Interviewer: The target is a DUF4440 domain-containing protein from Bursaphelenchus, with this sequence: MGFSTEEVEKLLQIVEKRQDHGFENKDLDEIASTYAENAVLIHKDNSVVRGNKAIADSFAAFFGVKFEVEKNAAYDINKGEYLMRKGRFRLPGKEWFNFMQLHEKQLNGEYLIIHDEFEFKQ

The starting minibinder is: GEEEESEEDEEDEFEIQFYLRVLRVMVAKIEKAKNPELFQHYKKILLNFLEEAREIAIKDFPGSDNFEEFMKKLDKIKEFVENYVQ

Folding the sequences together gives this model.
Amino acid sequence: MGFSTEEVEKLLQIVEKRQDHGFENKDLDEIASTYAENAVLIHKDNSVVRGNKAIADSFAAFFGVKFEVEKNAAYDINKGEYLMRKGRFRLPGKEWFNFMQLHEKQLNGEYLIIHDEFEFKQ
Amino acid sequence: GEEEESEEDEEDEFEIQFYLRVLRVMVAKIEKAKNPELFQHYKKILLNFLEEAREIAIKDFPGSDNFEEFMKKLDKIKEFVENYVQ
């Protein structure tokens, strides 16, 4: 029995709000805490960053930037073993870029990002 | 309009590549599994994810230019995994 859309959204909001809080407060440790230790961040056709601390560090250049974010569809996969977020982001007045994030349920029941991928068109 | 279709096609391609990249990681785990229990575990996870990806694609982008190609790739991955001998 899989999770309903409403249940998936509520579960994802927990980790997503913690990440938003980390960006708002320029808290690299809090941002890193939303990623699994061995997580991967892929900037499509550009770069790959591995490890939650390195991923958080890569976002430091964007502190204070006000991105517009749309969190679109979210999906339960394999009865809550994974939750997937589909969305898009942009700088105000600029084009939208897609992102997708796969979250894995941890032993303590918390969901952390294990695979994060976004596009940025040049 | 035409711009909306272009953005939809780009979004569909991005999603397709994401699914395929995750599936490729799962296939690698199956190929590296050293015992039957681990092999069956990774196989079950991959096949479940593959079918969920299929259902999501049917719901979200059935009219995409890339839809039929994506479905064929999923079929090929499924066939490979179901016939893989440890």

Designer: All structures and outcomes here are computed predictions, so experiments might show something different.

Interviewer: What does V22H, in the binder's first helix, do?

Designer: The modelled interface deteriorates sharply. Valine rests against target L102 and H115, whereas with histidine the binder has no reliable placement. A larger, polar ring probably fits this partly hydrophobic spot poorly. V22 stays.

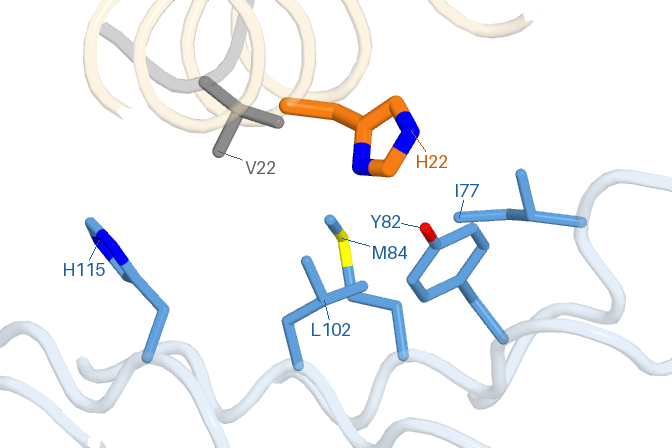
V22H near target L102 and H115, with the old side chain gray, the new one orange and target residues blue. The close-ups each come from a single predicted structure, whose polar contacts are dashed; a bond that most other predictions lack is treated as absent in the text.

Interviewer: And I56N, in the binder's second helix?

Designer: It is far superior by the score and becomes the baseline. Asparagine lies against target Y75, as isoleucine does, and binder F18 gains contact with target Q101. A small polar side chain may suit this position, though the contacts hardly explain so large a gain.

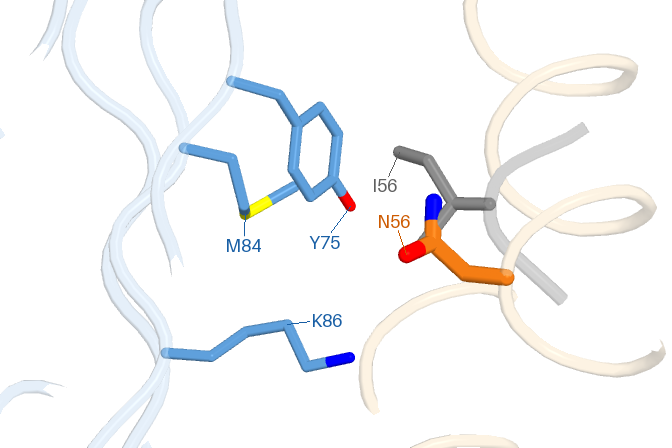
I56N with target Y75, M84 and K86.

Interviewer: What about E10V, in the first helix?

Designer: The modelled interface deteriorates greatly, so E10 remains. Glutamate grazes target K44, and valine grazes target E119. Binder F18 loses target Q101, and binder E52 loses target Y75. Why such a peripheral mutation matters this much is unclear.

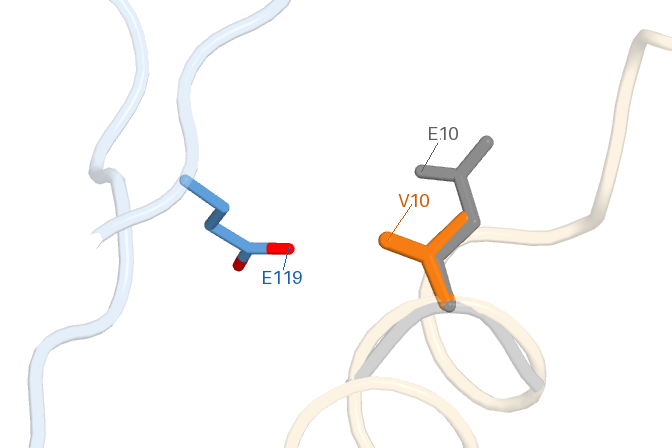
E10V with target E119.

Interviewer: How does E13D/R21Y fare, in the same helix?

Designer: It is far inferior by the score and is dropped. Binder E13 only brushes target K44, but binder R21 forms a salt bridge with target E117. The variant has no dependable pose. Losing that charge pair is a plausible cause, although the mutations are not separated.

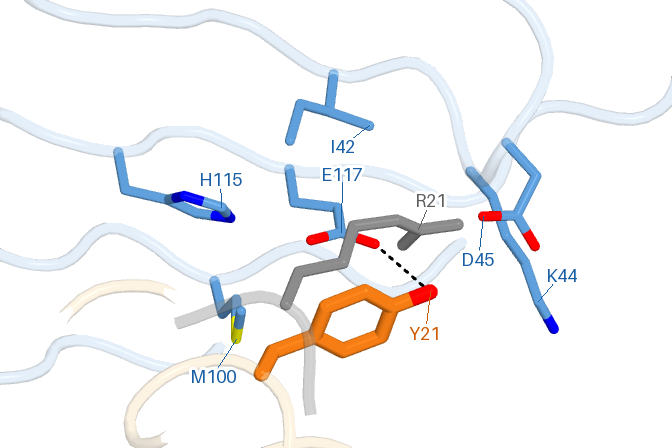
R21Y with target I42, H115 and E117.

Interviewer: What happens with N56H?

Designer: The modelled interface deteriorates, and N56 is kept. Histidine still meets target Y75, while binder E15, F49 and E52 gain packing against target K86, L102 and I77, respectively. These added contacts do not explain the decline.

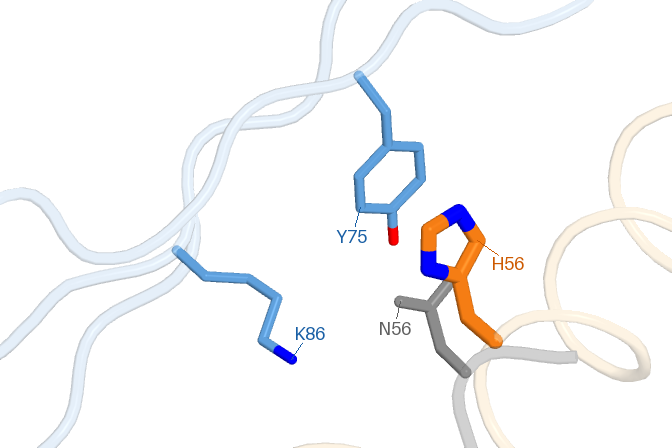
N56H with target Y75 and K86.

Interviewer: And R21M?

Designer: That is inferior by the score, so arginine stays. Uncharged methionine gives up the salt bridge to target E117 and settles against target M84, M100 and H115. The pose shifts: binder V25 and K29 gain contacts, including a salt bridge from K29 to target E104, while binder F14 and E15 lose some packing. Arginine may help hold the helix in register.

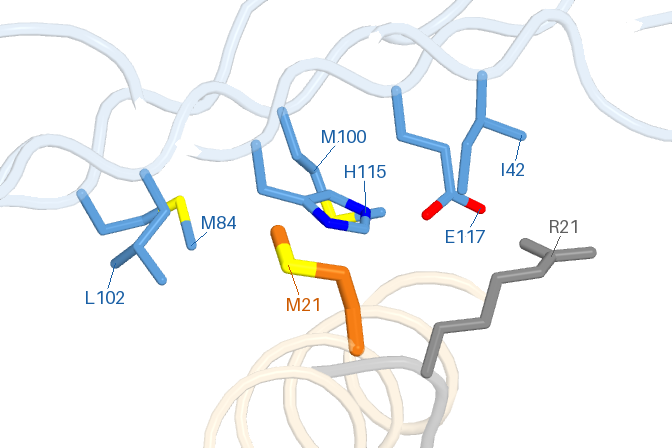
R21M with target M84, M100, H115 and E117.

Interviewer: What comes of E52N/N56F, in the second helix?

Designer: The modelled interface deteriorates heavily, and neither mutation is kept. Binder position 52 moves from target Y75 to I77, while phenylalanine maintains position 56's contact with Y75. Packing appears elsewhere, but binder F18 loses target Q101. A ring at 56 may be unfavorable, as with histidine, though E52N could contribute.

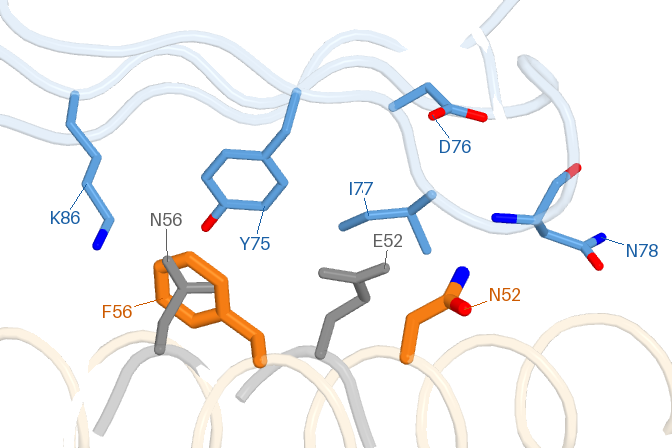
E52N/N56F with target Y75, I77 and N78.

Interviewer: How about F14L, in the first helix?

Designer: By the score it is far inferior, so F14 stays. Phenylalanine spreads across target N98, F99, M100, E117, F118 and E119, and with leucine no trustworthy pose emerges. A broad, flat ring probably covers these strands in a way that a smaller, branched side chain cannot.

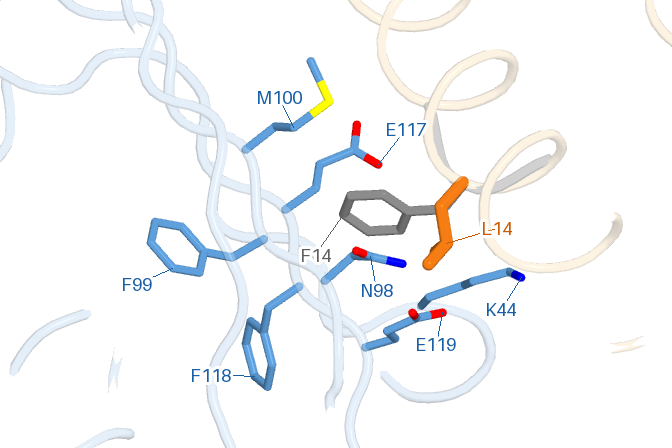
F14L laid onto the earlier design's pose, with target N98, M100, E117 and E119.

Interviewer: What does R21H give?

Designer: A large deterioration of the modelled interface, leaving the baseline unchanged. The binder cannot be placed with confidence. Histidine is shorter than arginine and mostly neutral, so it probably cannot replace the salt bridge to target E117.

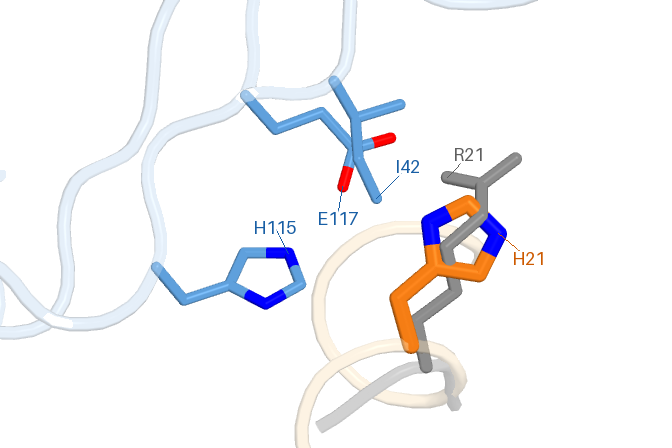
R21H with target I42, H115 and E117.

Interviewer: And E15M, also in the first helix?

Designer: This variant is far inferior by the score and is set aside. Methionine touches target K86 and M100 but cannot form glutamate's salt bridge to K86. Binder E11 pairs with that lysine instead, while binder Y19 loses its hydrogen bond to target Y75. The charge seems better placed at 15.

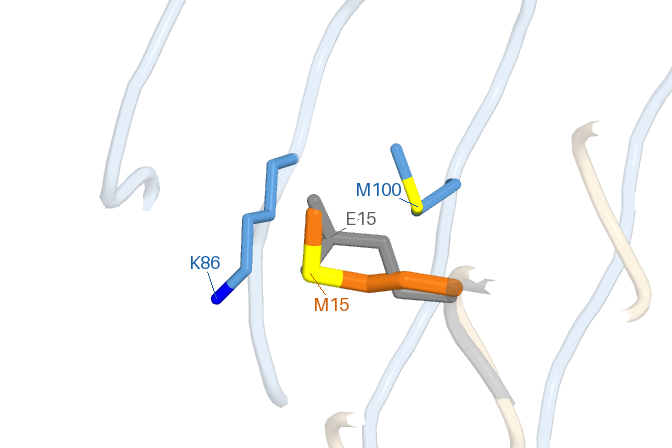
E15M with target K86 and M100.

Interviewer: What about E11L/E13D, nearby?

Designer: The modelled interface deteriorates markedly, so both glutamates remain. Position 11 skims target N98 either way, with leucine also brushing target E119. The shorter aspartate loses the faint contact with target K44, and binder N56 comes away from target Y75. These modest changes neither explain the size of the drop nor single out a mutation.

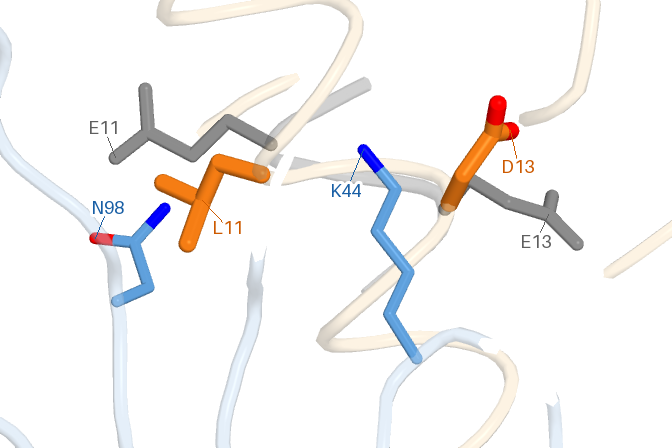
E11L/E13D with target K44 and N98.

Interviewer: How does I45V fare, in the second helix?

Designer: The modelled interface improves, making this the baseline. Valine keeps isoleucine's contact with target Y82 and adds target N78. Binder N48 now packs against target I77, and its hydrogen bond to N78 switches to that residue's backbone. Trimming the side chain may let the helix sit closer to this loop.

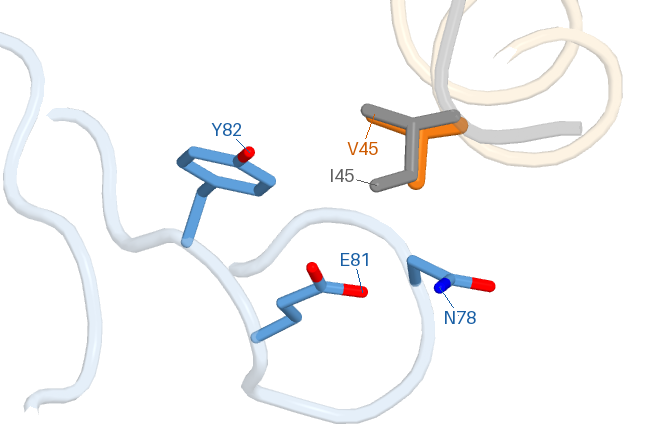
I45V with target N78, E81 and Y82.

Interviewer: And H41R/E52L, along that helix?

Designer: The pair is superior by the score, and both join the baseline. Arginine replaces a hydrogen bond to target E81 with a salt bridge. Leucine keeps the contact with target Y75 and adds I77, both plausible partners for a nonpolar side chain. Binder Y19 gains target M84 but loses its hydrogen bond to Y75, and binder K44 reaches target N78. Neither mutation can be credited alone.

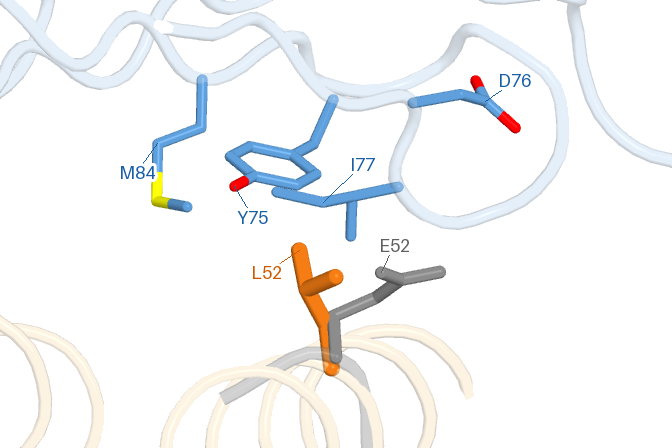
E52L with target Y75 and I77.

Interviewer: What does K44L do, in the same helix?

Designer: The modelled interface is essentially unchanged, so K44 stays. Leucine leans on target N78 as lysine does, suggesting that the charge matters little. Binder N48 loses its hydrogen bond to the N78 backbone, with no evident net cost.

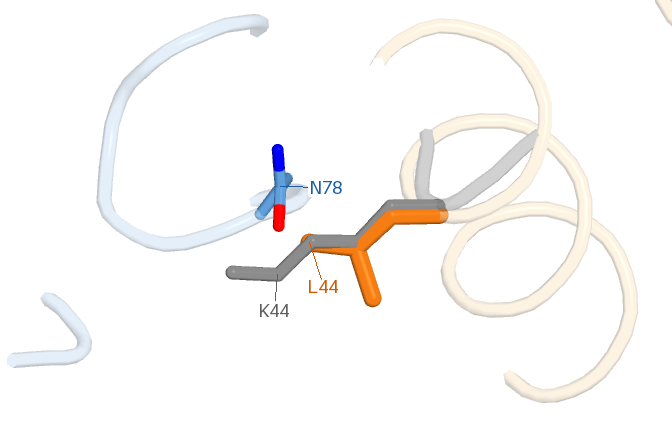
K44L with target N78.

Interviewer: What about F18M, in the first helix?

Designer: It is inferior by the score, and F18 is retained. The ring contacts target M84, M100, Q101, H115 and E117, whereas methionine keeps only M100 and E117. Binder F14 and E15 also lose packing, so the ring may support its neighbors' fit as well.

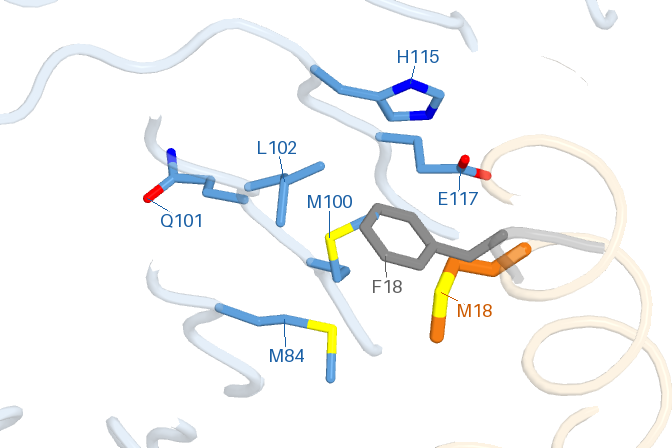
F18M with target M84, M100, Q101, H115 and E117.

Interviewer: And E10L?

Designer: It is about level by the score, and the baseline stands. Either side chain only grazes target E119. The baseline has changed since E10V, but this suggests that lost charge alone does not explain that earlier decline.

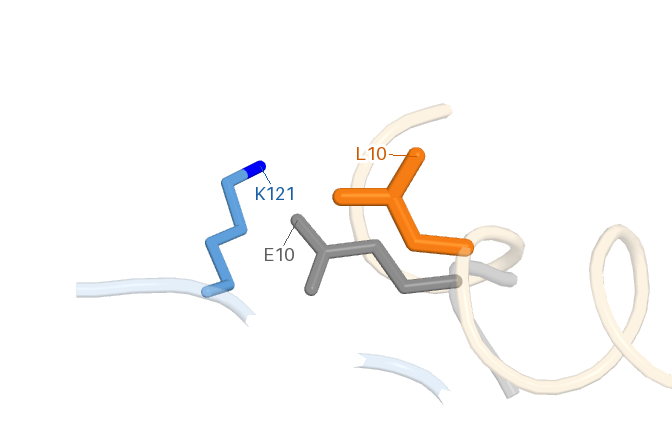
E10L with target K121.

Interviewer: What happens with R41E?

Designer: The modelled interface holds roughly steady, and R41 stays. The salt bridge to target E81 gives way to neighboring negative charges, and binder R21 loses a hydrogen bond to target N46. The bridge therefore seems to contribute little, perhaps because water screens it.

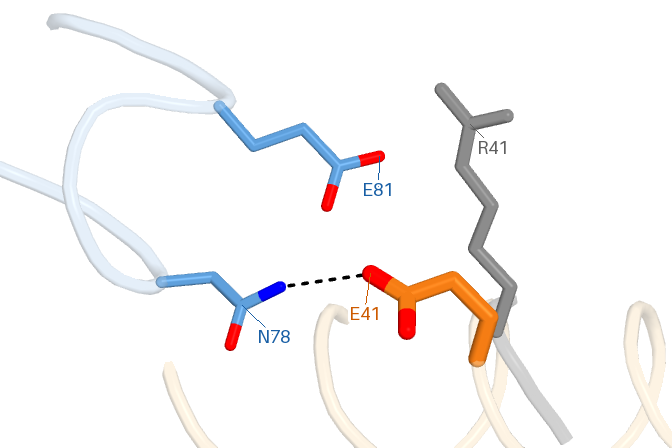
R41E with target N78 and E81.

Interviewer: How does Y19V/R21Y fare, in the first helix?

Designer: It is far inferior by the score and is not kept. In the baseline, binder Y19 covers target M84 and M100, while binder R21 touches target I42 and bonds with target N46 and E117. The variant finds no reliable pose. Lost aromatic packing, lost charge or both could be responsible.

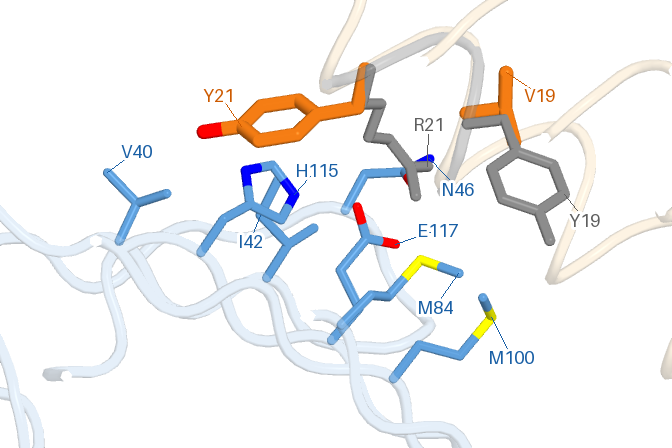
Y19V/R21Y laid onto the earlier design's pose, with target N46, M84, M100 and E117.

Interviewer: Which design is best overall?

Designer: The one carrying H41R/I45V/E52L/I56N. It is far superior to the start by the score, and its interface is predicted with confidence. Its sequence is: GEEEESEEDEEDEFEIQFYLRVLRVMVAKIEKAKNPELFQRYKKVLLNFLELARENAIKDFPGSDNFEEFMKKLDKIKEFVENYVQ

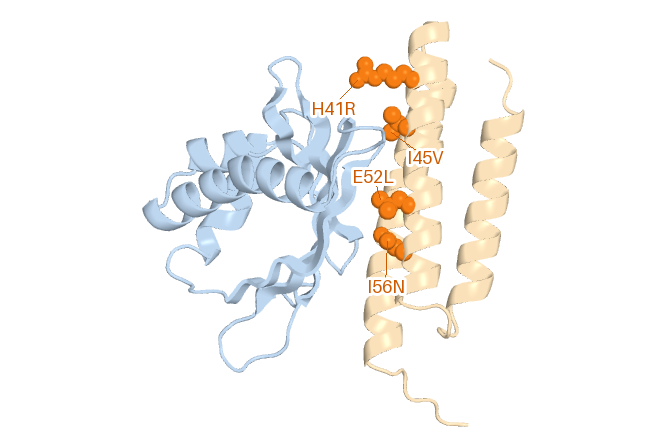
The whole final complex, with the target pale blue, the binder pale orange and side chains that differ from the start as orange spheres.

Interviewer: What does this target want from a binder?

Designer: On the binder's first helix, the predictions favor aromatic F14 and F18 over the target strands around M100 and E117. They also favor acidic E15 facing target K86, basic R21 facing target E117, and small, nonpolar V22 against target H115. Binder Y19 adds packing, though its own contribution is not isolated.

On the second helix, they favor compact V45 beside target N78 and Y82, and small, polar N56 against target Y75. Binder L52, over target Y75 and I77, is favored together with R41, although charge at binder positions 41 and 44 appears to matter little. Binder N48, F49 and D60 meet target N78, I77 and K86, respectively, but no variant tests them.

The predictions argue against replacing the binder's rings at 14 and 18, removing its charges at 15 and 21, or putting histidine at 22 or 56. Peripheral positions such as 10, 11 and 13 also call for care, and added contacts alone do not ensure better predicted binding.